Researcher: An aspartate in a loop of the target meets a tyrosine, a lysine and a serine of the binder. The target is a multi-ubiquitin domain-containing protein from Pseudomonadota, possibly just one domain of it, and the binder is a three-helix miniprotein.

Target: MGDKQNGHQETYFFFVGGKKYETDQPVLTGLQIKARVADWDSSHDLVLEGRGNDPDRLIGDDERVPLDKDKGPLRFSSAPKASFG

Starting binder: PRLSALQTRNLNYLYHKGETQGEPAARRSFEKYIRQSRKDGVSPAILRALRAEFARLMRILAAKLAAQ

Computed backbone of the complex, before any changes:
């Protein structure tokens, strides 16, 4: 009788670069999020895109990120660690 | 005043956002970053430096796009 279904475990969703990912973990670190992206370039930062008045935020490898669903799945992007000047 | 390494990384990210999503998107994100920086107690002198550096980066971006 497979695990049902209902209320046994929760599925959490997030996006990286517009692509949807799923997990049964309510919290992932920045490193764990990067690990889900097959071609993650180590020269890039993980960015949590801000909602409303919240700024976009660089996410450290050890930083724990709750996958809160109050306002929909979190959206991440990658950005190169370029410097200018 | 000198910007910290983290502040510089954040401005580099905003330059990248301008490259991929356009300067208006970068400016909207920059204003949120400045607002949060002020709330976090960043000094007015450093806030002015952040604004000056962002403006410089946006001029570089505009020149890059015009050369393409």
């Amino acid at each position: 009788m497979g695990d049902k279904q209902n209320g046994h475990q929760e599925t959490y969703f997030f996006f990286v670069g517009g692509k949807k990912y799923e997990t049964d973990q309510p919290v992932l670190t920045g490193l764990q999020i990067k690990a889900r992206v097959a071609d993650w370039d180590s020269s890039h930062d993980l960015v949590l895109e801000g909602r409303g008045n919240d700024p976009d935020r660089l996410i450290g490898d050890d930083e724990r990120v709750p996958l809160d669903k109050d306002k929909g799945p979190l959206r991440f992007s990658s950005a190169p660690k370029a410097s200018f000047g | 005043p000198r910007l910290s390494a983290l502040q510089t990384r954040n401005l580099n990210y905003l330059y990248h956002k301008g490259e991929t999503q356009g300067e208006p998107a970068a400016r909207r994100s920059f204003e949120k970053y400045i607002r949060q920086s002020r709330k976090d107690g960043v000094s007015p002198a450093i806030l002015r430096a952040l604004r000056a550096e962002f403006a410089r980066l946006m001029r570089i971006l505009a020149a890059k796009l015009a050369a393409q």

How do they fit together?

Modeller: Every structure and binding effect here is a computer prediction, with nothing measured. That aspartate is the target's D56. The binder's first helix lies across it and the neighbouring strands, the second meets the target's loop from G52 to D56, and the third reaches the target's F84.

Researcher: What does S to A at position 29, in the binder's second helix, do?

Modeller: The predicted effect is positive, and A29 joins the baseline. S29 donates a hydrogen bond to the target's D56, whereas alanine makes no steady contact. Perhaps D56 has partners enough already, and alanine's preference for helices is worth more.

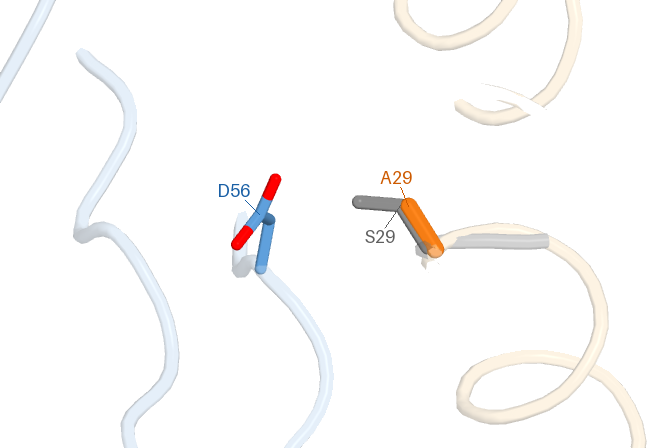
S to A at position 29 beside the target's D56, with the old side chain gray, the new one orange and target residues blue. Throughout, dashed lines are the polar contacts of just the one model drawn; the text goes by what most predictions agree on, which may be fewer bonds.

Researcher: And Y to W at position 13 with K to N at position 17, both in the first helix?

Modeller: That variant ranks far worse, with no reliable placement on the target. Y13 rests on the target's V47, D56 and A79 and hydrogen-bonds to D56, with which K17 forms a salt bridge. Tryptophan lacks the hydroxyl and asparagine the charge, so either could be responsible.

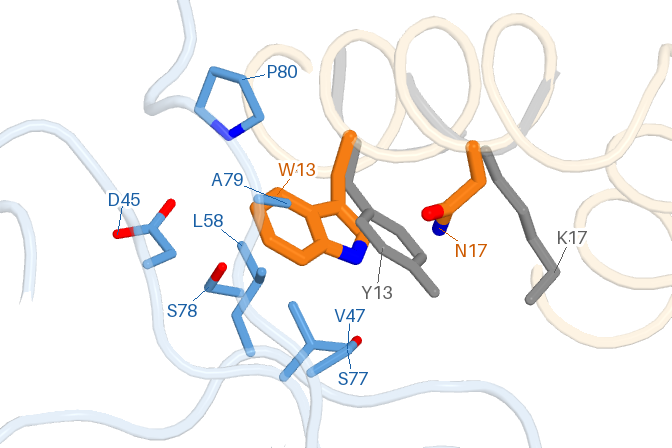
Y to W at position 13 and K to N at position 17, overlaid on the earlier pose near the target's V47, A79 and P80.

Researcher: What about R to V at position 9 and L to I at position 57?

Modeller: Together they are predicted to weaken binding greatly, and the pose becomes uncertain. R9, in the first helix, pairs with the target's D45, which valine cannot do. The binder's L57, in the third helix, lies against the target's F84, where isoleucine's different branching may also matter.

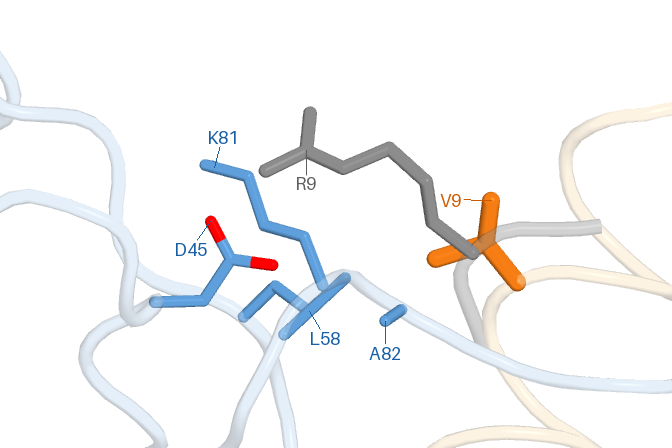
R to V at position 9, near the target's D45, L58 and K81.

Researcher: Take N to D at position 12, in the first helix.

Modeller: It is predicted to be very harmful, leaving no dependable pose. N12 sits against the target's A82 and F84. Aspartate is similar in size, so the likely trouble is a negative charge beside nonpolar side chains and backbone carbonyls.

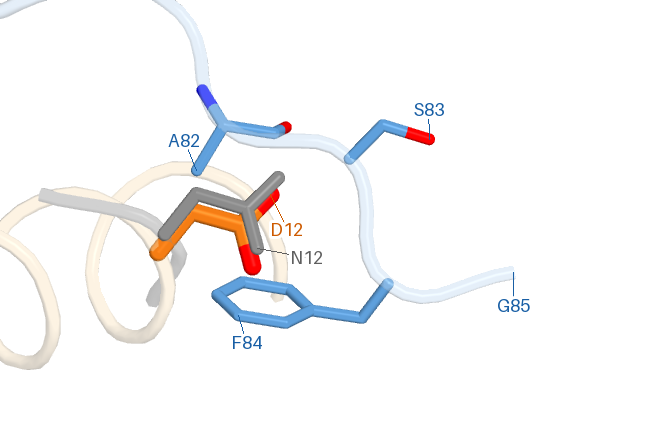
N to D at position 12, beside the target's A82, S83 and F84.

Researcher: In the same helix, how do Y to W at position 15 and K to E at position 17 fare?

Modeller: Much weaker binding is predicted, without a settled pose. Y15 leans on the target's F84, and tryptophan may fit differently. Glutamate could turn the attraction to the target's D56 into repulsion, though the two effects cannot be separated.

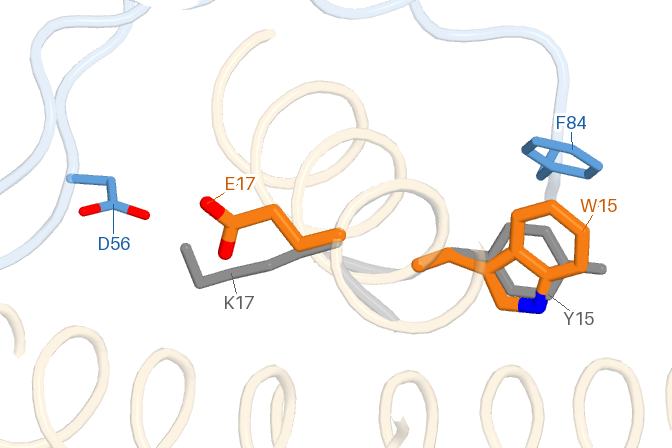
Y to W at position 15 and K to E at position 17, overlaid on the earlier pose with the target's D56 and F84.

Researcher: Suppose we have N to F at position 10 and I to M at position 34.

Modeller: This variant is predicted to bind more tightly, and both mutations enter the baseline. In the first helix, N10 contacts only the target's L58, while F10 covers D56 too, plausibly burying more surface. Position 34, in the second helix, makes no steady target contact either way, so its share is unclear.

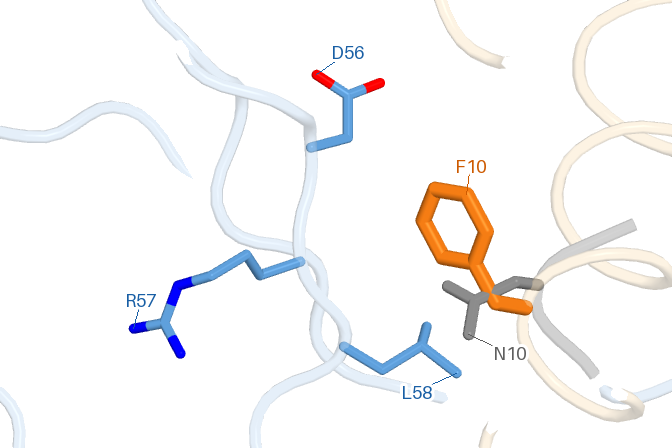
N to F at position 10, against the target's D56, R57 and L58.

Researcher: What follows from K to H at position 32 and R to V at position 56?

Modeller: The predicted effect is strongly negative. From the second helix, K32 lies along the target's N53, D54 and P55 and hydrogen-bonds to the backbone of G52 and D54. The shorter histidine keeps only the contacts with N53 and P55. The binder's R56, in the third helix, merely grazes the target's F84 and valine loses that, so the missing hydrogen bonds seem the likelier cause.

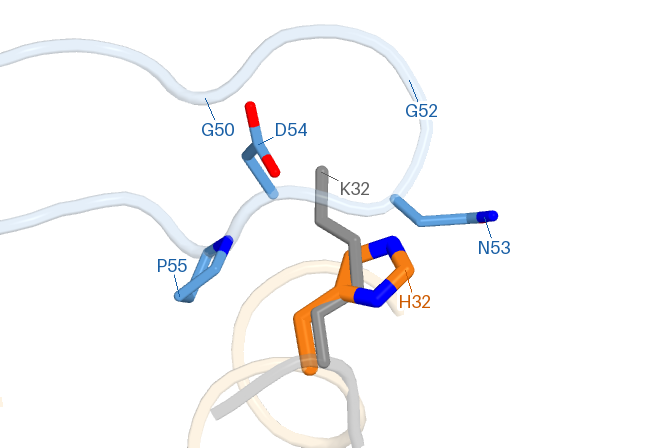
K to H at position 32, at the target's loop from G52 to P55.

Researcher: Consider R to E at position 9 with Y to T at position 13.

Modeller: It ranks far worse and cannot be placed with confidence. Glutamate replaces the salt bridge partner of the target's D45 with a like charge, and threonine is probably too short to span the target's V47, D56 and A79.

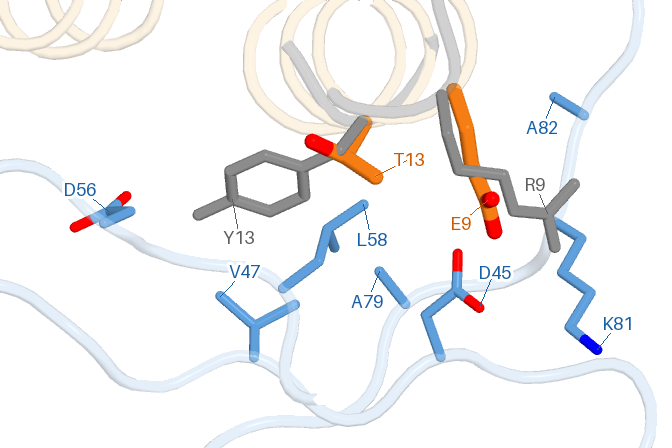
R to E at position 9 and Y to T at position 13, overlaid on the earlier pose near the target's D45, V47, D56 and A79.

Researcher: How about F to E at position 10 and Y to H at position 33?

Modeller: The pair is predicted to weaken binding sharply. E10 keeps the contact with the target's L58 but leaves D56, possibly repelled by it, and the binder's N12 loses a hydrogen bond to the target's A82 backbone. In the second helix, either ring at position 33 only brushes the target's P55.

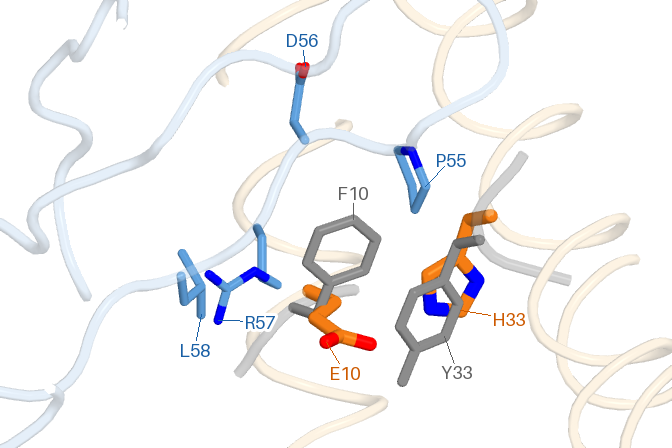
F to E at position 10 and Y to H at position 33, near the target's P55, D56 and L58.

Researcher: And K to G at position 32 with R to Y at position 56?

Modeller: They are predicted to be very harmful. Glycine gives up lysine's hydrogen bonds, hardly reaches the target's P55 and may loosen the helix. The binder's Y56 makes no steady contact in place of arginine's faint one.

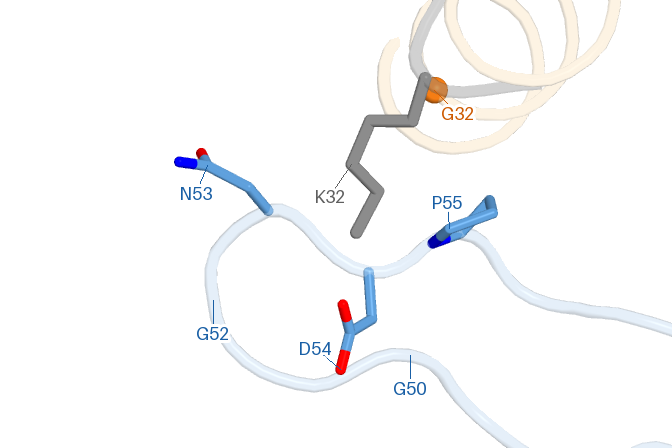
K to G at position 32, facing the target's loop from G52 to P55.

Researcher: What happens with Y to F at position 13 and Q to F at position 36?

Modeller: Binding is predicted to be much weaker. F13 retains the packing on the target's V47, D56 and A79 but has no hydroxyl for D56. Position 36, in the second helix, rests on the target's P55 before and after. That points toward the hydroxyl without isolating it.

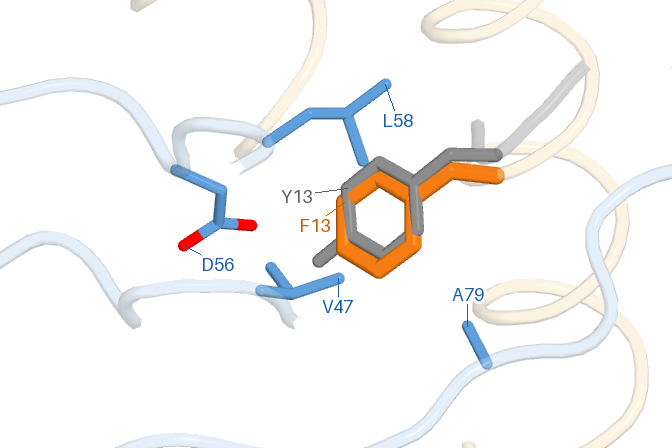
Y to F at position 13, among the target's V47, D56 and A79.

Researcher: What of A to E at position 5, in the first helix, and L to R at position 65, in the third?

Modeller: They are predicted to be helpful, and the baseline takes both. Neither position makes steady contact with the target, before or after, and the binder's N12 even loses its bond to the target's A82 backbone. The contacts don't explain the gain, though a negative charge near a helix's start and a positive one near its end can be stabilizing.

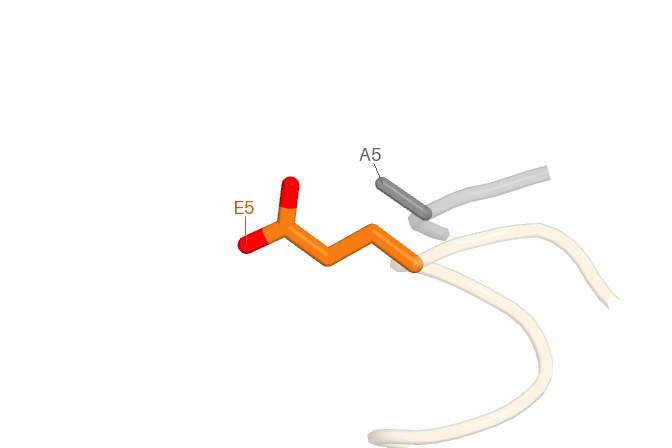
A to E at position 5, with no target residue close enough to draw.

Researcher: Now take Y to F at position 13 with Y to D at position 33.

Modeller: This ranks far worse. F13 again packs without bonding to the target's D56, while D33 skims the target's P55 as tyrosine does. The binder's N12 gains a bond to the target's K81 backbone, evidently not enough. The missing hydroxyl is a recurring suspect, but an added acid near this acidic loop could contribute.

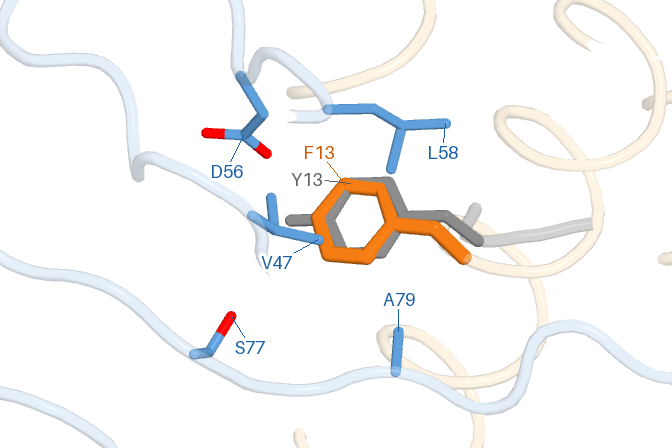
Y to F at position 13, near the target's V47, D56, L58 and A79.

Researcher: What does F to H at position 10 do alone?

Modeller: Its predicted effect is negative. In this baseline F10 packs against the target's D56, whereas histidine only grazes D56 and L58. The binder's L6 comes off L58 as R9 moves onto it. The smaller, more polar ring seems to cover this patch less well.

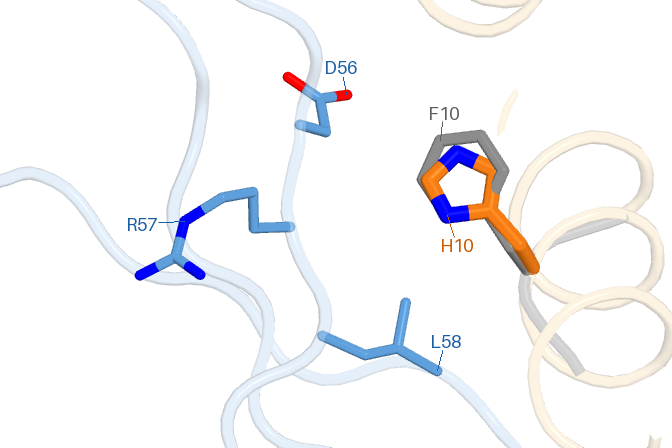
F to H at position 10, beside the target's D56, R57 and L58.

Researcher: And K to A at position 32 alone?

Modeller: It is predicted to bind far more weakly. Alanine retains only the contact with the target's P55, losing the bonds to G52 and D54, although the binder's N12 regains its bond to the target's A82. This isolates the lysine, whose long reach and amino group appear to suit the loop's backbone carbonyls.

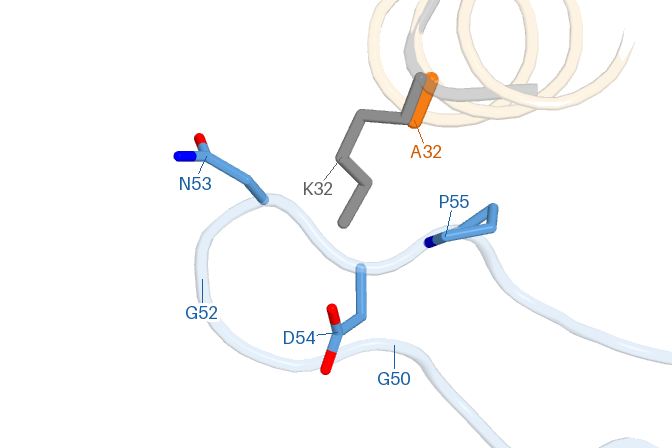
K to A at position 32, opposite the target's G52, D54 and P55.

Researcher: How does N to Y at position 12 fare with E to V at position 53?

Modeller: The variant ranks worse. N12 now only lightly meets the target's K81, S83 and F84, while tyrosine settles against F84. The binder's position 53, in the third helix, has no steady target contact with either residue. The contacts offer no clear reason for the drop.

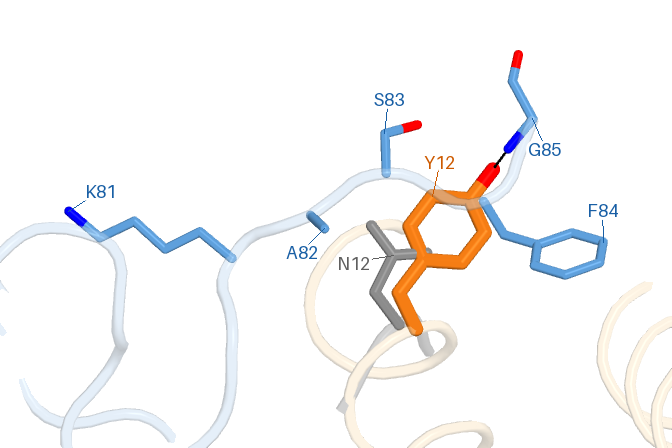
N to Y at position 12, beside the target's K81, S83 and F84.

Researcher: Suppose F to H at position 10 comes with H to F at position 16.

Modeller: That is predicted to weaken binding. H10 again sits loosely by the target's D56 and L58, and the binder's L6 leaves L58. In the first helix, F16 lies on the target's A79 and P80 as histidine does. H10 alone also ranks worse, so F16 offers no rescue but need not be at fault.

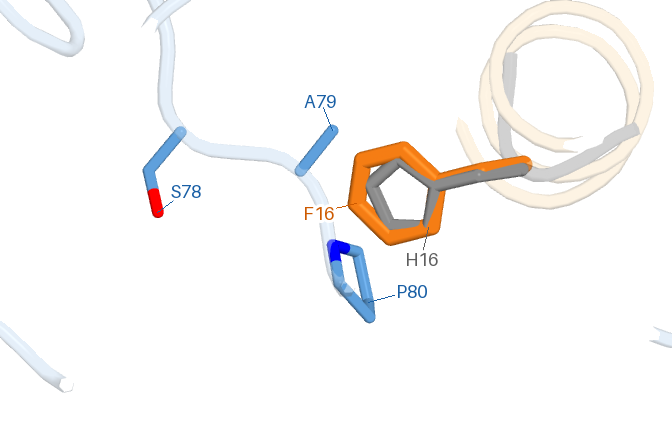
H to F at position 16, over the target's S78, A79 and P80.

Researcher: What about Y to F at position 15 and A to D at position 29?

Modeller: A large negative effect is predicted. F15 preserves the contact with the target's F84, but D29 puts a like charge beside the target's D56, which alanine scarcely touches. The binder's H16 loses the target's A79, and K32 loses D54, including the hydrogen bond. Repulsion may be shifting the binder.

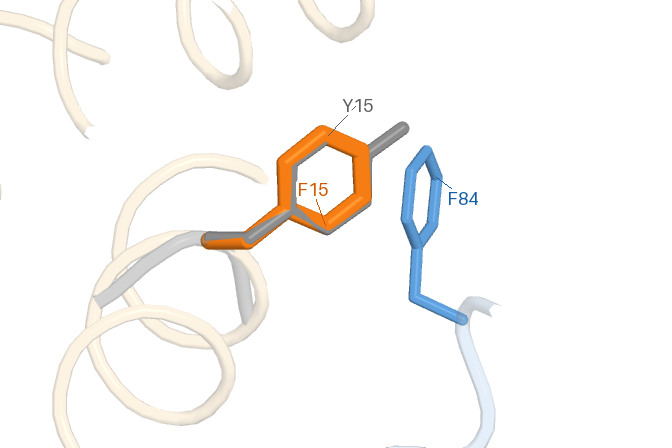
Y to F at position 15 beside the target's F84, with the old binder overlaid on the new pose.

Researcher: And F to Y at position 10 with N to S at position 12?

Modeller: Weaker binding is predicted. Y10 adds a hydrogen bond to the target's D56 backbone and, along with Y13, gains contact with the target's L58, while S12 just brushes the target's A82. However, K32 loses its bond and packing with the target's D54, which may outweigh those gains.

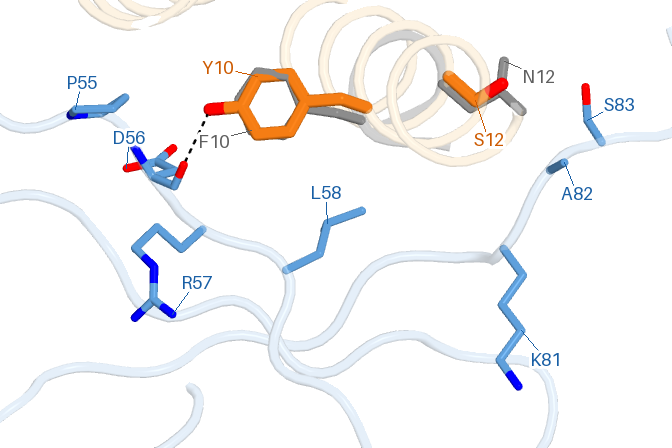
F to Y at position 10 and N to S at position 12, near the target's D56, L58 and A82.

Researcher: Which design comes out best overall?

Modeller: The baseline carrying E5, F10, A29, M34 and R65. It ranks far better than the start, and its interface is predicted with confidence.

Final binder: PRLSELQTRFLNYLYHKGETQGEPAARRAFEKYMRQSRKDGVSPAILRALRAEFARLMRILAAKRAAQ

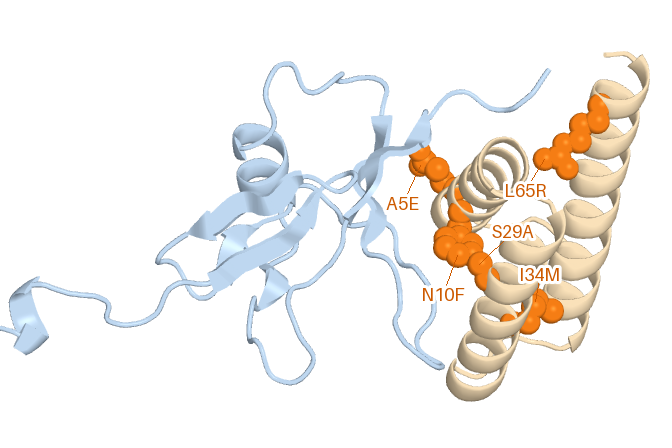
The final complex, with the target pale blue, the binder pale orange and the changed side chains as orange spheres.

Researcher: So what does this target want from a binder?

Modeller: The predictions favor a lysine at position 32, reaching the backbone of the target's G52 and D54, and a phenylalanine at position 10 against the target's D56. They also favor keeping the binder's Y13 and K17 as partners for D56, and R9 for the target's D45, although those three change only alongside other mutations. Position 29 does best with a small, uncharged alanine, and position 12 with asparagine.

Packing completes the modelled interface, with the binder's L6 on the target's L58, H16 on A79 and P80, Q36 on P55, and Y15 and L57 on F84. The predictions argue against shortening K32, dropping the hydroxyl of Y13, putting aspartate at position 12, or bringing negative charge up to the target's D45 and D56.